Engineer: The target is a thioesterase from Alphaproteobacteria.

Target sequence: MSENPDIADYPFQVSENVRFSETDQMGHVNNTVFGVYFEIGRSTYLSENGFYGQDQVGFVIVKTEITFRGMILWPGRVTIGTRVGRVGTSSFDMEQLLMQDDRIVGSAMSTMVVIDLETNSATPIPDAIRAVLNA

Starting binder: GKYRLTATLRPKLPGLDEYLYTTISIEEVDESELEYYKNQAKETALAEFKRSSAYDFYIRSNDDSDDDDFDFEIELEPIDEDEEKQ

In silico complex, binder last:
Amino acid sequence: MSENPDIADYPFQVSENVRFSETDQMGHVNNTVFGVYFEIGRSTYLSENGFYGQDQVGFVIVKTEITFRGMILWPGRVTIGTRVGRVGTSSFDMEQLLMQDDRIVGSAMSTMVVIDLETNSATPIPDAIRAVLNA
Amino acid sequence: GKYRLTATLRPKLPGLDEYLYTTISIEEVDESELEYYKNQAKETALAEFKRSSAYDFYIRSNDDSDDDDFDFEIELEPIDEDEEKQ
């Protein structure tokens, strides 16, 4: 594991404005909002790379780990970096870093399983998707 | 001192219970803030589950009842000062 992860190692990046309504009583962005930012990063990656266009398959998160490393302040922007980790037969990992300015404020790891929508069972990653994950 | 607080949610879903869990870790929680961050971690873990595609499956499978007991596993780990990050 990198001692100091760098957003440059996460080639797919999305930026979002922090909303005032997202702050809590501590004067910081509510921790549940970190998950929303990470979800935006994952969903944008899947959408822009054609994953949702694959017939007969769906994607289910079977494990998600979110680590809060620092506070997000309003006003400001965050950057969500996303990269592919392990790629298995029916599953793959998505690793994410969340930045505000030059500070790492969070990280996440999610394991996705490809399912056959007719059987609701795990199914091998389609070739078109596998090619993108391995690029 | 400071703690790493971890909350793990494993919702019980028919046929998928072995695949689904959410873990939330919060670094550097002061002892005086432990109760606040325990609640925040639980709330976050539940929010993650409710936004997941697995939750859509769970809702469709349980038309009869909205009685959801979720198991939360809370872990507190003291942090050494030498392991702190900026």

All structures and binding outcomes here are computed predictions, not measurements.

What does T23I/S53V do to the starting binder?

Analyst: It is expected to make little difference, so the start remains our reference. Binder Ile23 keeps threonine's backbone hydrogen bonds to target Thr64 and Ile66. Binder Val53 trades serine's bond to the target's Phe59 backbone for a backbone bond to Ile61 and packing against Val60 and Val62.

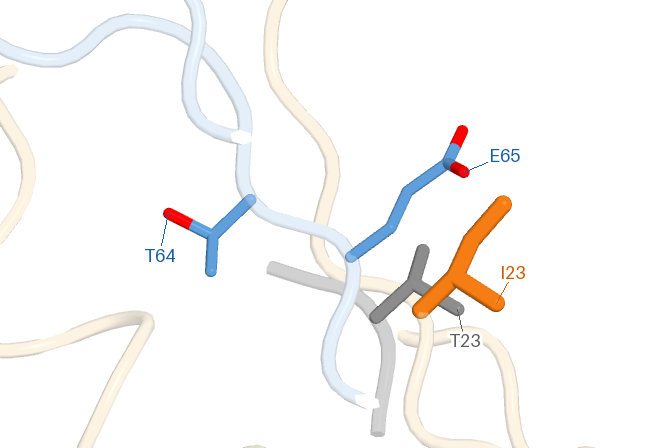
T23I beside target Thr64 and Glu65, with the old side chain gray, the new orange and the target blue. The close-ups each come from a single predicted structure, whose polar contacts are dashed; the text goes by what most predictions agree on, which may be fewer bonds.

Engineer: And T23D/F57W?

Analyst: No real change is expected. Binder Asp23 keeps the backbone pairing but puts a negative charge near target Glu65, while binder Trp57 rests more fully against target Asn120. The reference stays.

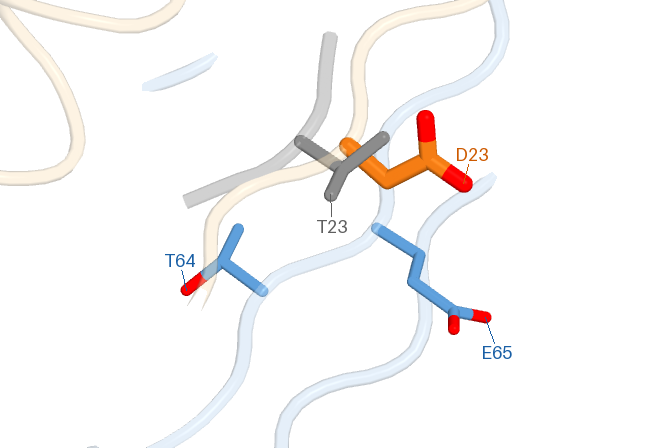
T23D with target Thr64 and Glu65.

Engineer: What about Y21T/S25T?

Analyst: This mutant is expected to help and becomes the reference. Binder Thr21 gives up tyrosine's contact with target Lys63 and bonds to the backbone of Val62 as well as Thr64. Binder Thr25 keeps serine's contacts. Threonine favors strands, so either mutation may steady the pairing.

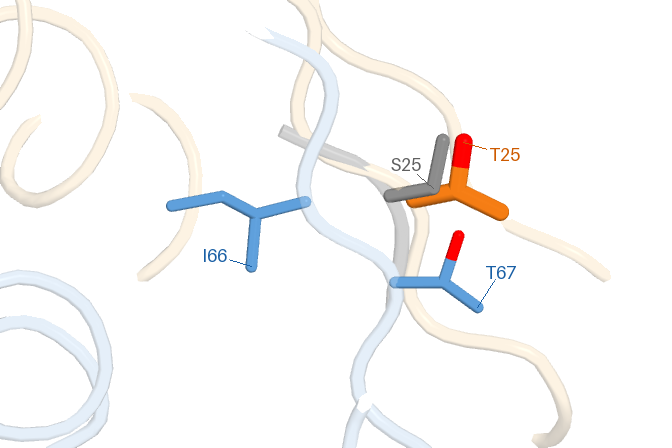
S25T with target Ile66 and Thr67.

Engineer: How does E33F/R51V/A54Y fare?

Analyst: It is expected to hurt. Replacing binder Arg51 removes a salt bridge to target Glu39 and packing against Val36. That may outweigh binder Tyr54's added contact with target Ile61 and Val62. Binder position 33 has no lasting contact either way.

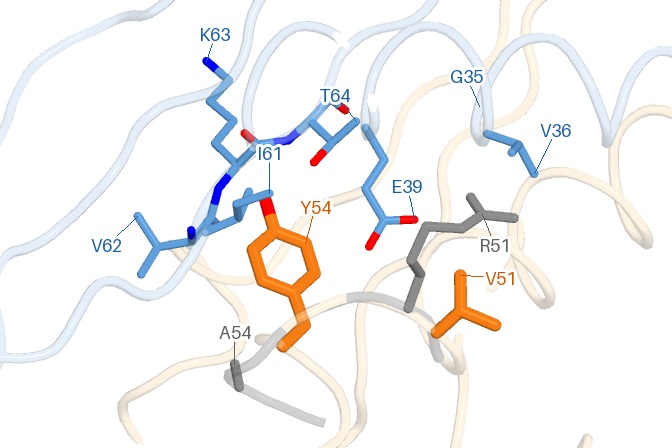
A54Y and R51V near target Val36, Glu39, Ile61 and Val62.

Engineer: And E27P/Y36F/E48Y?

Analyst: These mutations are also expected to hurt. Binder Pro27 lacks an amide hydrogen and loses the backbone bond to target Phe68, plausibly fraying the pairing. Binder Phe36 loses tyrosine's marginal contacts. Binder Tyr48 gains a hydrogen bond to target Arg42 and contact with Thr64, but the set is dropped.

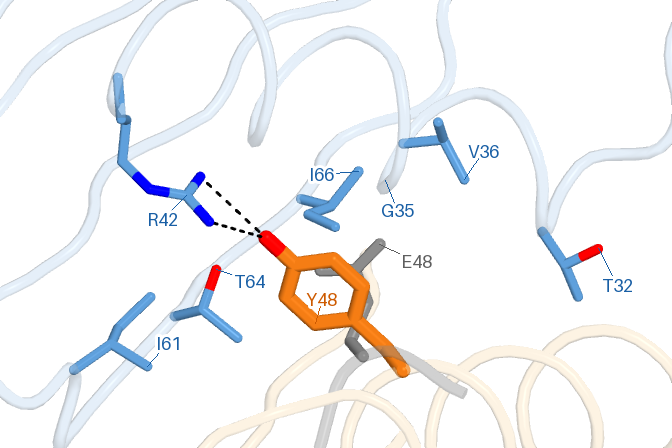
E48Y near target Gly35, Arg42, Thr64 and Ile66.

Engineer: What happens with T22V/I26F?

Analyst: The pair is expected to help, giving a new reference. Binder Val22 settles against target Thr64, which threonine only grazes in the previous reference. Binder Phe26 reaches target Asn31 as well as Phe68. Fuller packing along the strand is a likely reason, though neither mutation is isolated.

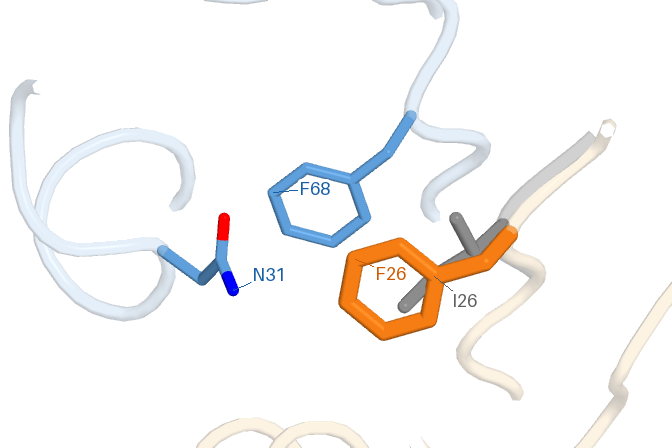
I26F with target Asn31 and Phe68.

Engineer: What about F26R/Y37D?

Analyst: That is expected to hurt. Binder Arg26 only skims target Asn31 and Phe68, suggesting that a flexible, charged chain replaces the ring poorly. Binder Asp37 loses a faint contact with target Met71, and binder Gln40's hydrogen bond to target Asn31 disappears.

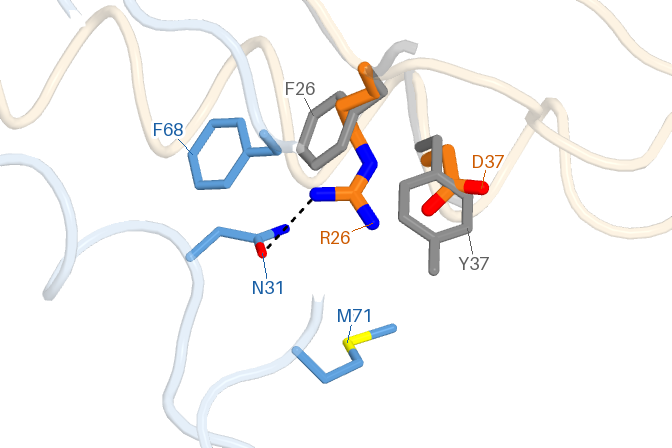
F26R and Y37D with target Asn31, Phe68 and Met71.

Engineer: And L13V/F26Y?

Analyst: It too is expected to hurt. Binder Tyr26 keeps the ring's packing and hydrogen-bonds to target Asn31, but binder Gln40 loses its own bond there, perhaps through competition. Binder Val13 loses a light touch on target Val62, and packing by binder Leu20 and Val22 recedes, so either mutation could be responsible.

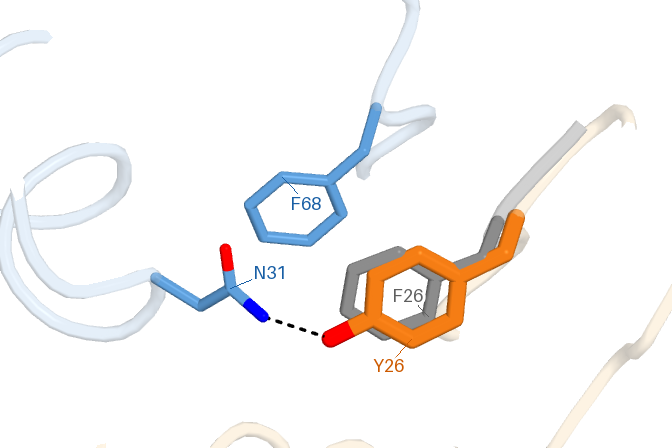
F26Y with target Asn31 and Phe68.

Engineer: How does G15F/T44V compare?

Analyst: It is expected to help, and both mutations join the reference. Binder Phe15 lies against target Asn120, which glycine hardly reaches. Binder Val44 retains target Thr32 and Phe68 and adds Asn31. Exchanging a hydroxyl for a methyl may suit that aromatic neighbor without adding bulk.

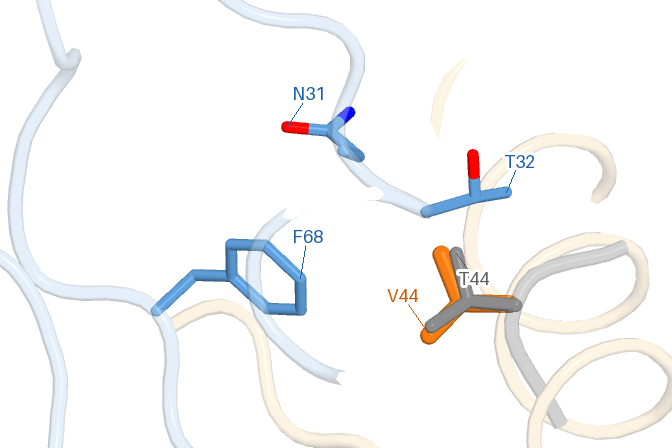
T44V with target Asn31, Thr32 and Phe68.

Engineer: What does I24L/E48Q do?

Analyst: This one is expected to hurt. Both positions keep their partners, but binder Phe26 loses target Asn31 and binder Val44 loses target Phe68. Leucine's different branching might unsettle this cluster, although the glutamine could contribute.

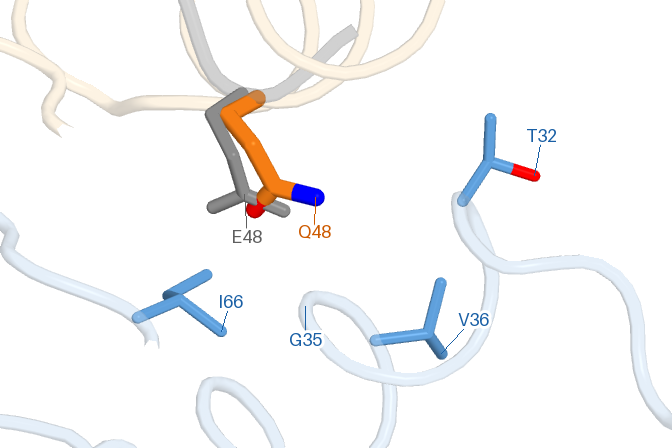
E48Q near target Thr32, Gly35, Val36 and Ile66.

Engineer: And E18Q/L20M/E48V?

Analyst: Together they are expected to help, and this mutant becomes the reference. Binder Gln18 gains contact with target Val62, while binder Met20 keeps leucine's partners, target Ile61 and Val62. Binder Val48 merely brushes target Ile66, where glutamate packs. The new contact or the removal of two negative charges might explain the gain.

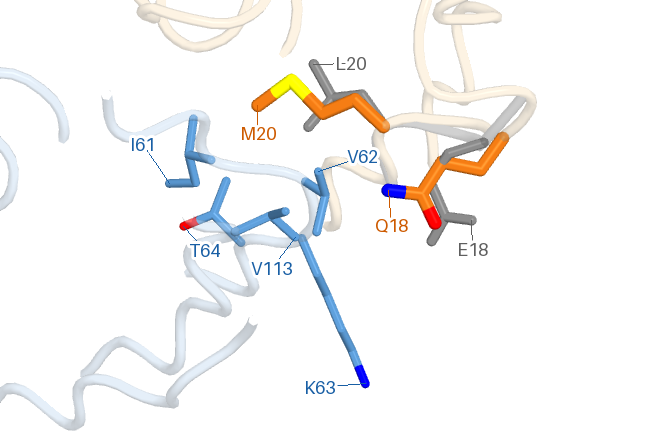
L20M and E18Q near target Ile61, Val62 and Val113.

Engineer: What about T23I/F57K?

Analyst: The expected effect is neutral, leaving the reference in place. Binder Ile23 preserves the strand contacts. Binder Lys57 meets target Val60, Ile115 and Asn120 as phenylalanine does, and its extra hydrogen bond to Asn120 brings no evident benefit.

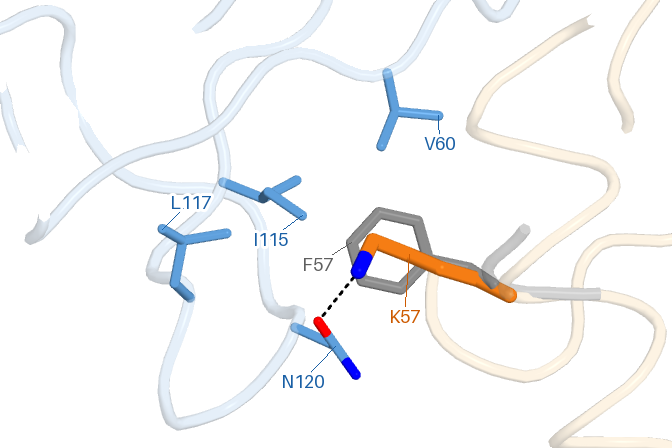
F57K with target Val60, Ile115, Leu117 and Asn120.

Engineer: And S53T/K85R?

Analyst: It is expected neither to help nor to hurt, and is not kept. Binder Thr53 bonds to the backbone of target Phe59 but loses serine's bond to Ile61. Binder position 85 makes no stable target contact with either side chain.

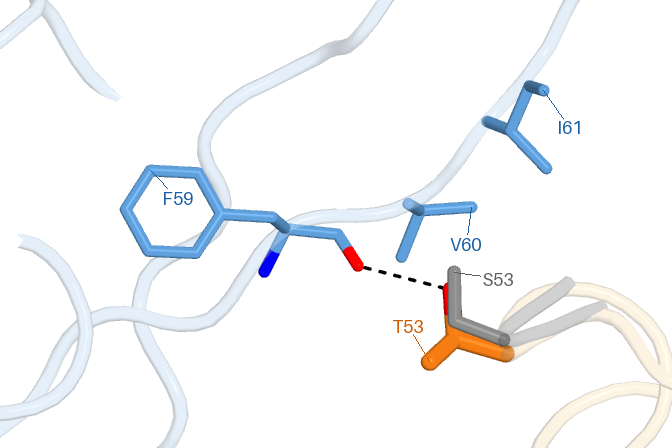
S53T with target Phe59, Val60 and Ile61.

Engineer: How about T23I/Q40E/A47S?

Analyst: Predicted binding stays about level, and the reference holds. Binder Ile23 pairs as before, binder Glu40 still hydrogen-bonds to target Asn31, and binder Ser47 sits against target Thr32 like alanine.

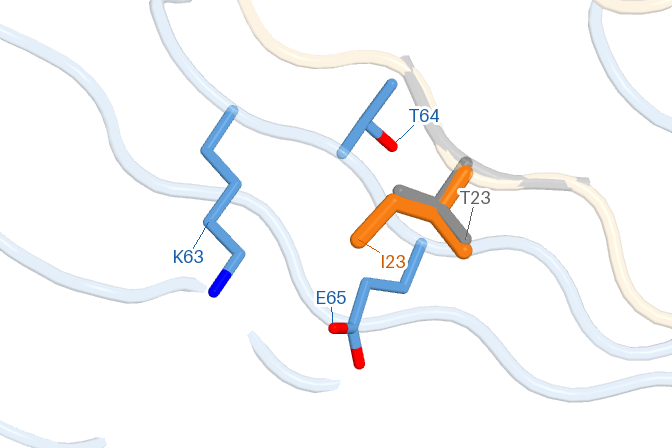
T23I with target Lys63, Thr64 and Glu65.

Engineer: What comes of E43K/S53T?

Analyst: Little change is expected, so neither is carried forward. Binder Lys43 still contacts target Thr32 despite the charge reversal. Binder Thr53 here loses the bonds to both target Phe59 and Ile61, suggesting they contribute little.

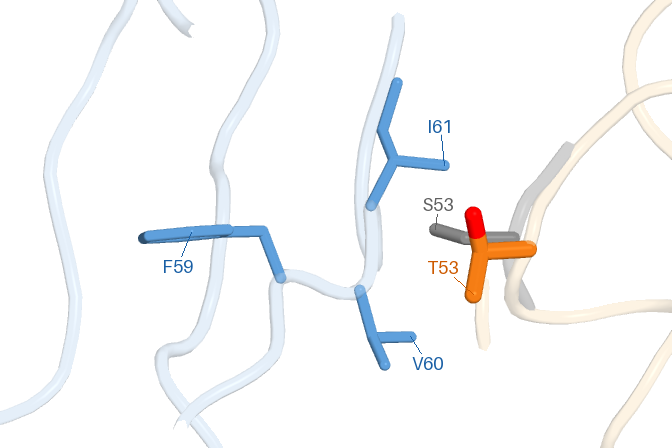
S53T beside target Phe59, Val60 and Ile61.

Engineer: And I24L/V44L/V48S?

Analyst: The combination is expected to hurt. Binder Leu24 keeps its partners, but the larger Leu44 loses target Phe68, and binder Ser48 only grazes target Thr64. Binder Phe26 loses target Asn31, as in the earlier I24L mutant, hinting that side-chain shape matters in this cluster.

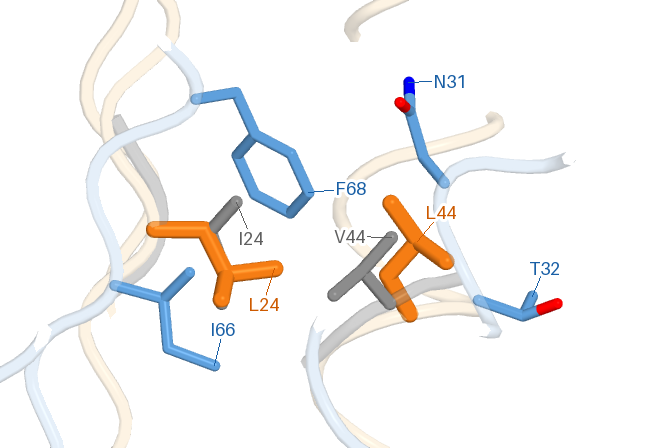
V44L and I24L with target Asn31, Thr32, Ile66 and Phe68.

Engineer: What about I24E/F26L?

Analyst: It is expected to hurt. Both binder residues still touch target Phe68, but Glu24 loses target Ile66 and Leu26 loses target Asn31. Binder Gln40's hydrogen bond also goes. A charge beside this nonpolar patch and the loss of the ring are both plausible causes.

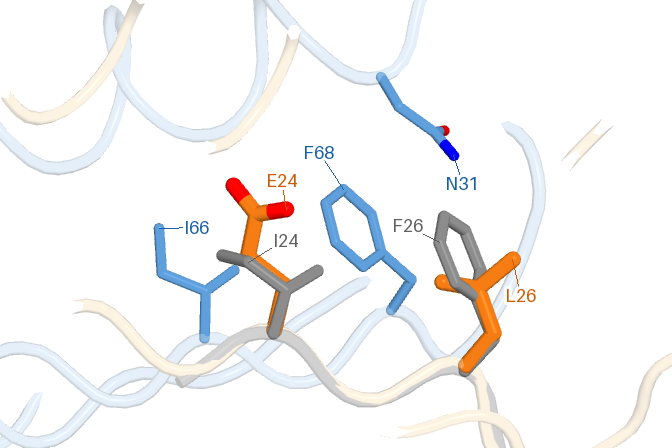
I24E and F26L with target Asn31, Ile66 and Phe68.

Engineer: Which design is best overall?

Analyst: The reference carrying G15F/E18Q/L20M/Y21T/T22V/S25T/I26F/T44V/E48V, which is predicted to bind far better than the start, with a confidently modelled interface.

Its sequence: GKYRLTATLRPKLPFLDQYMTVTITFEEVDESELEYYKNQAKEVALAVFKRSSAYDFYIRSNDDSDDDDFDFEIELEPIDEDEEKQ

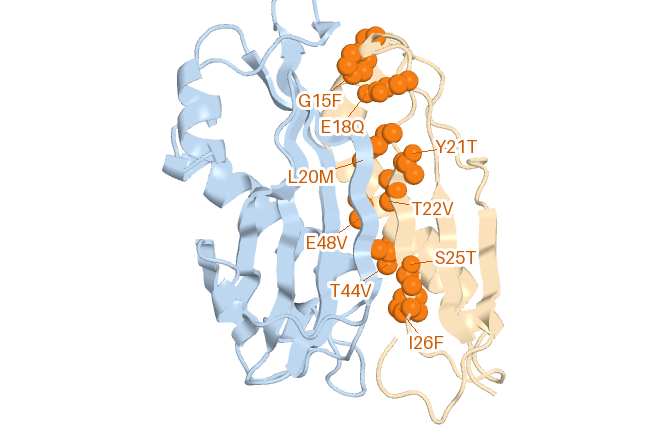
The final complex, with the target pale blue, the binder pale orange and the mutated side chains as orange spheres.

Engineer: What does this target want from a binder?

Analyst: The predictions favor a binder strand, from Thr21 through to loop residue Glu27, whose backbone pairs with target Val62, Thr64, Ile66 and Phe68. Beta-branched residues suit binder positions 21 to 25, though 23 also tolerates aspartate. Around target Phe68, they favor a closely fitted nonpolar cluster of binder Ile24, Phe26 and Val44.

On the binder's first helix, they favor a hydrogen-bonding side chain at 40 for target Asn31, and Arg51 for target Glu39. Binder Phe15, Leu16, Gln18, Met20 and Phe57 supply mostly nonpolar cover for target Val60 to Val62, with Phe15 now against Val60. Binder positions 43, 47, 53 and 57 tolerate the replacements tried.

The predictions disfavor leucine or glutamate at binder position 24, arginine, tyrosine or leucine at 26, proline at 27, leucine at 44 and losing Arg51. Each comes with other mutations, so these individual preferences remain inferences.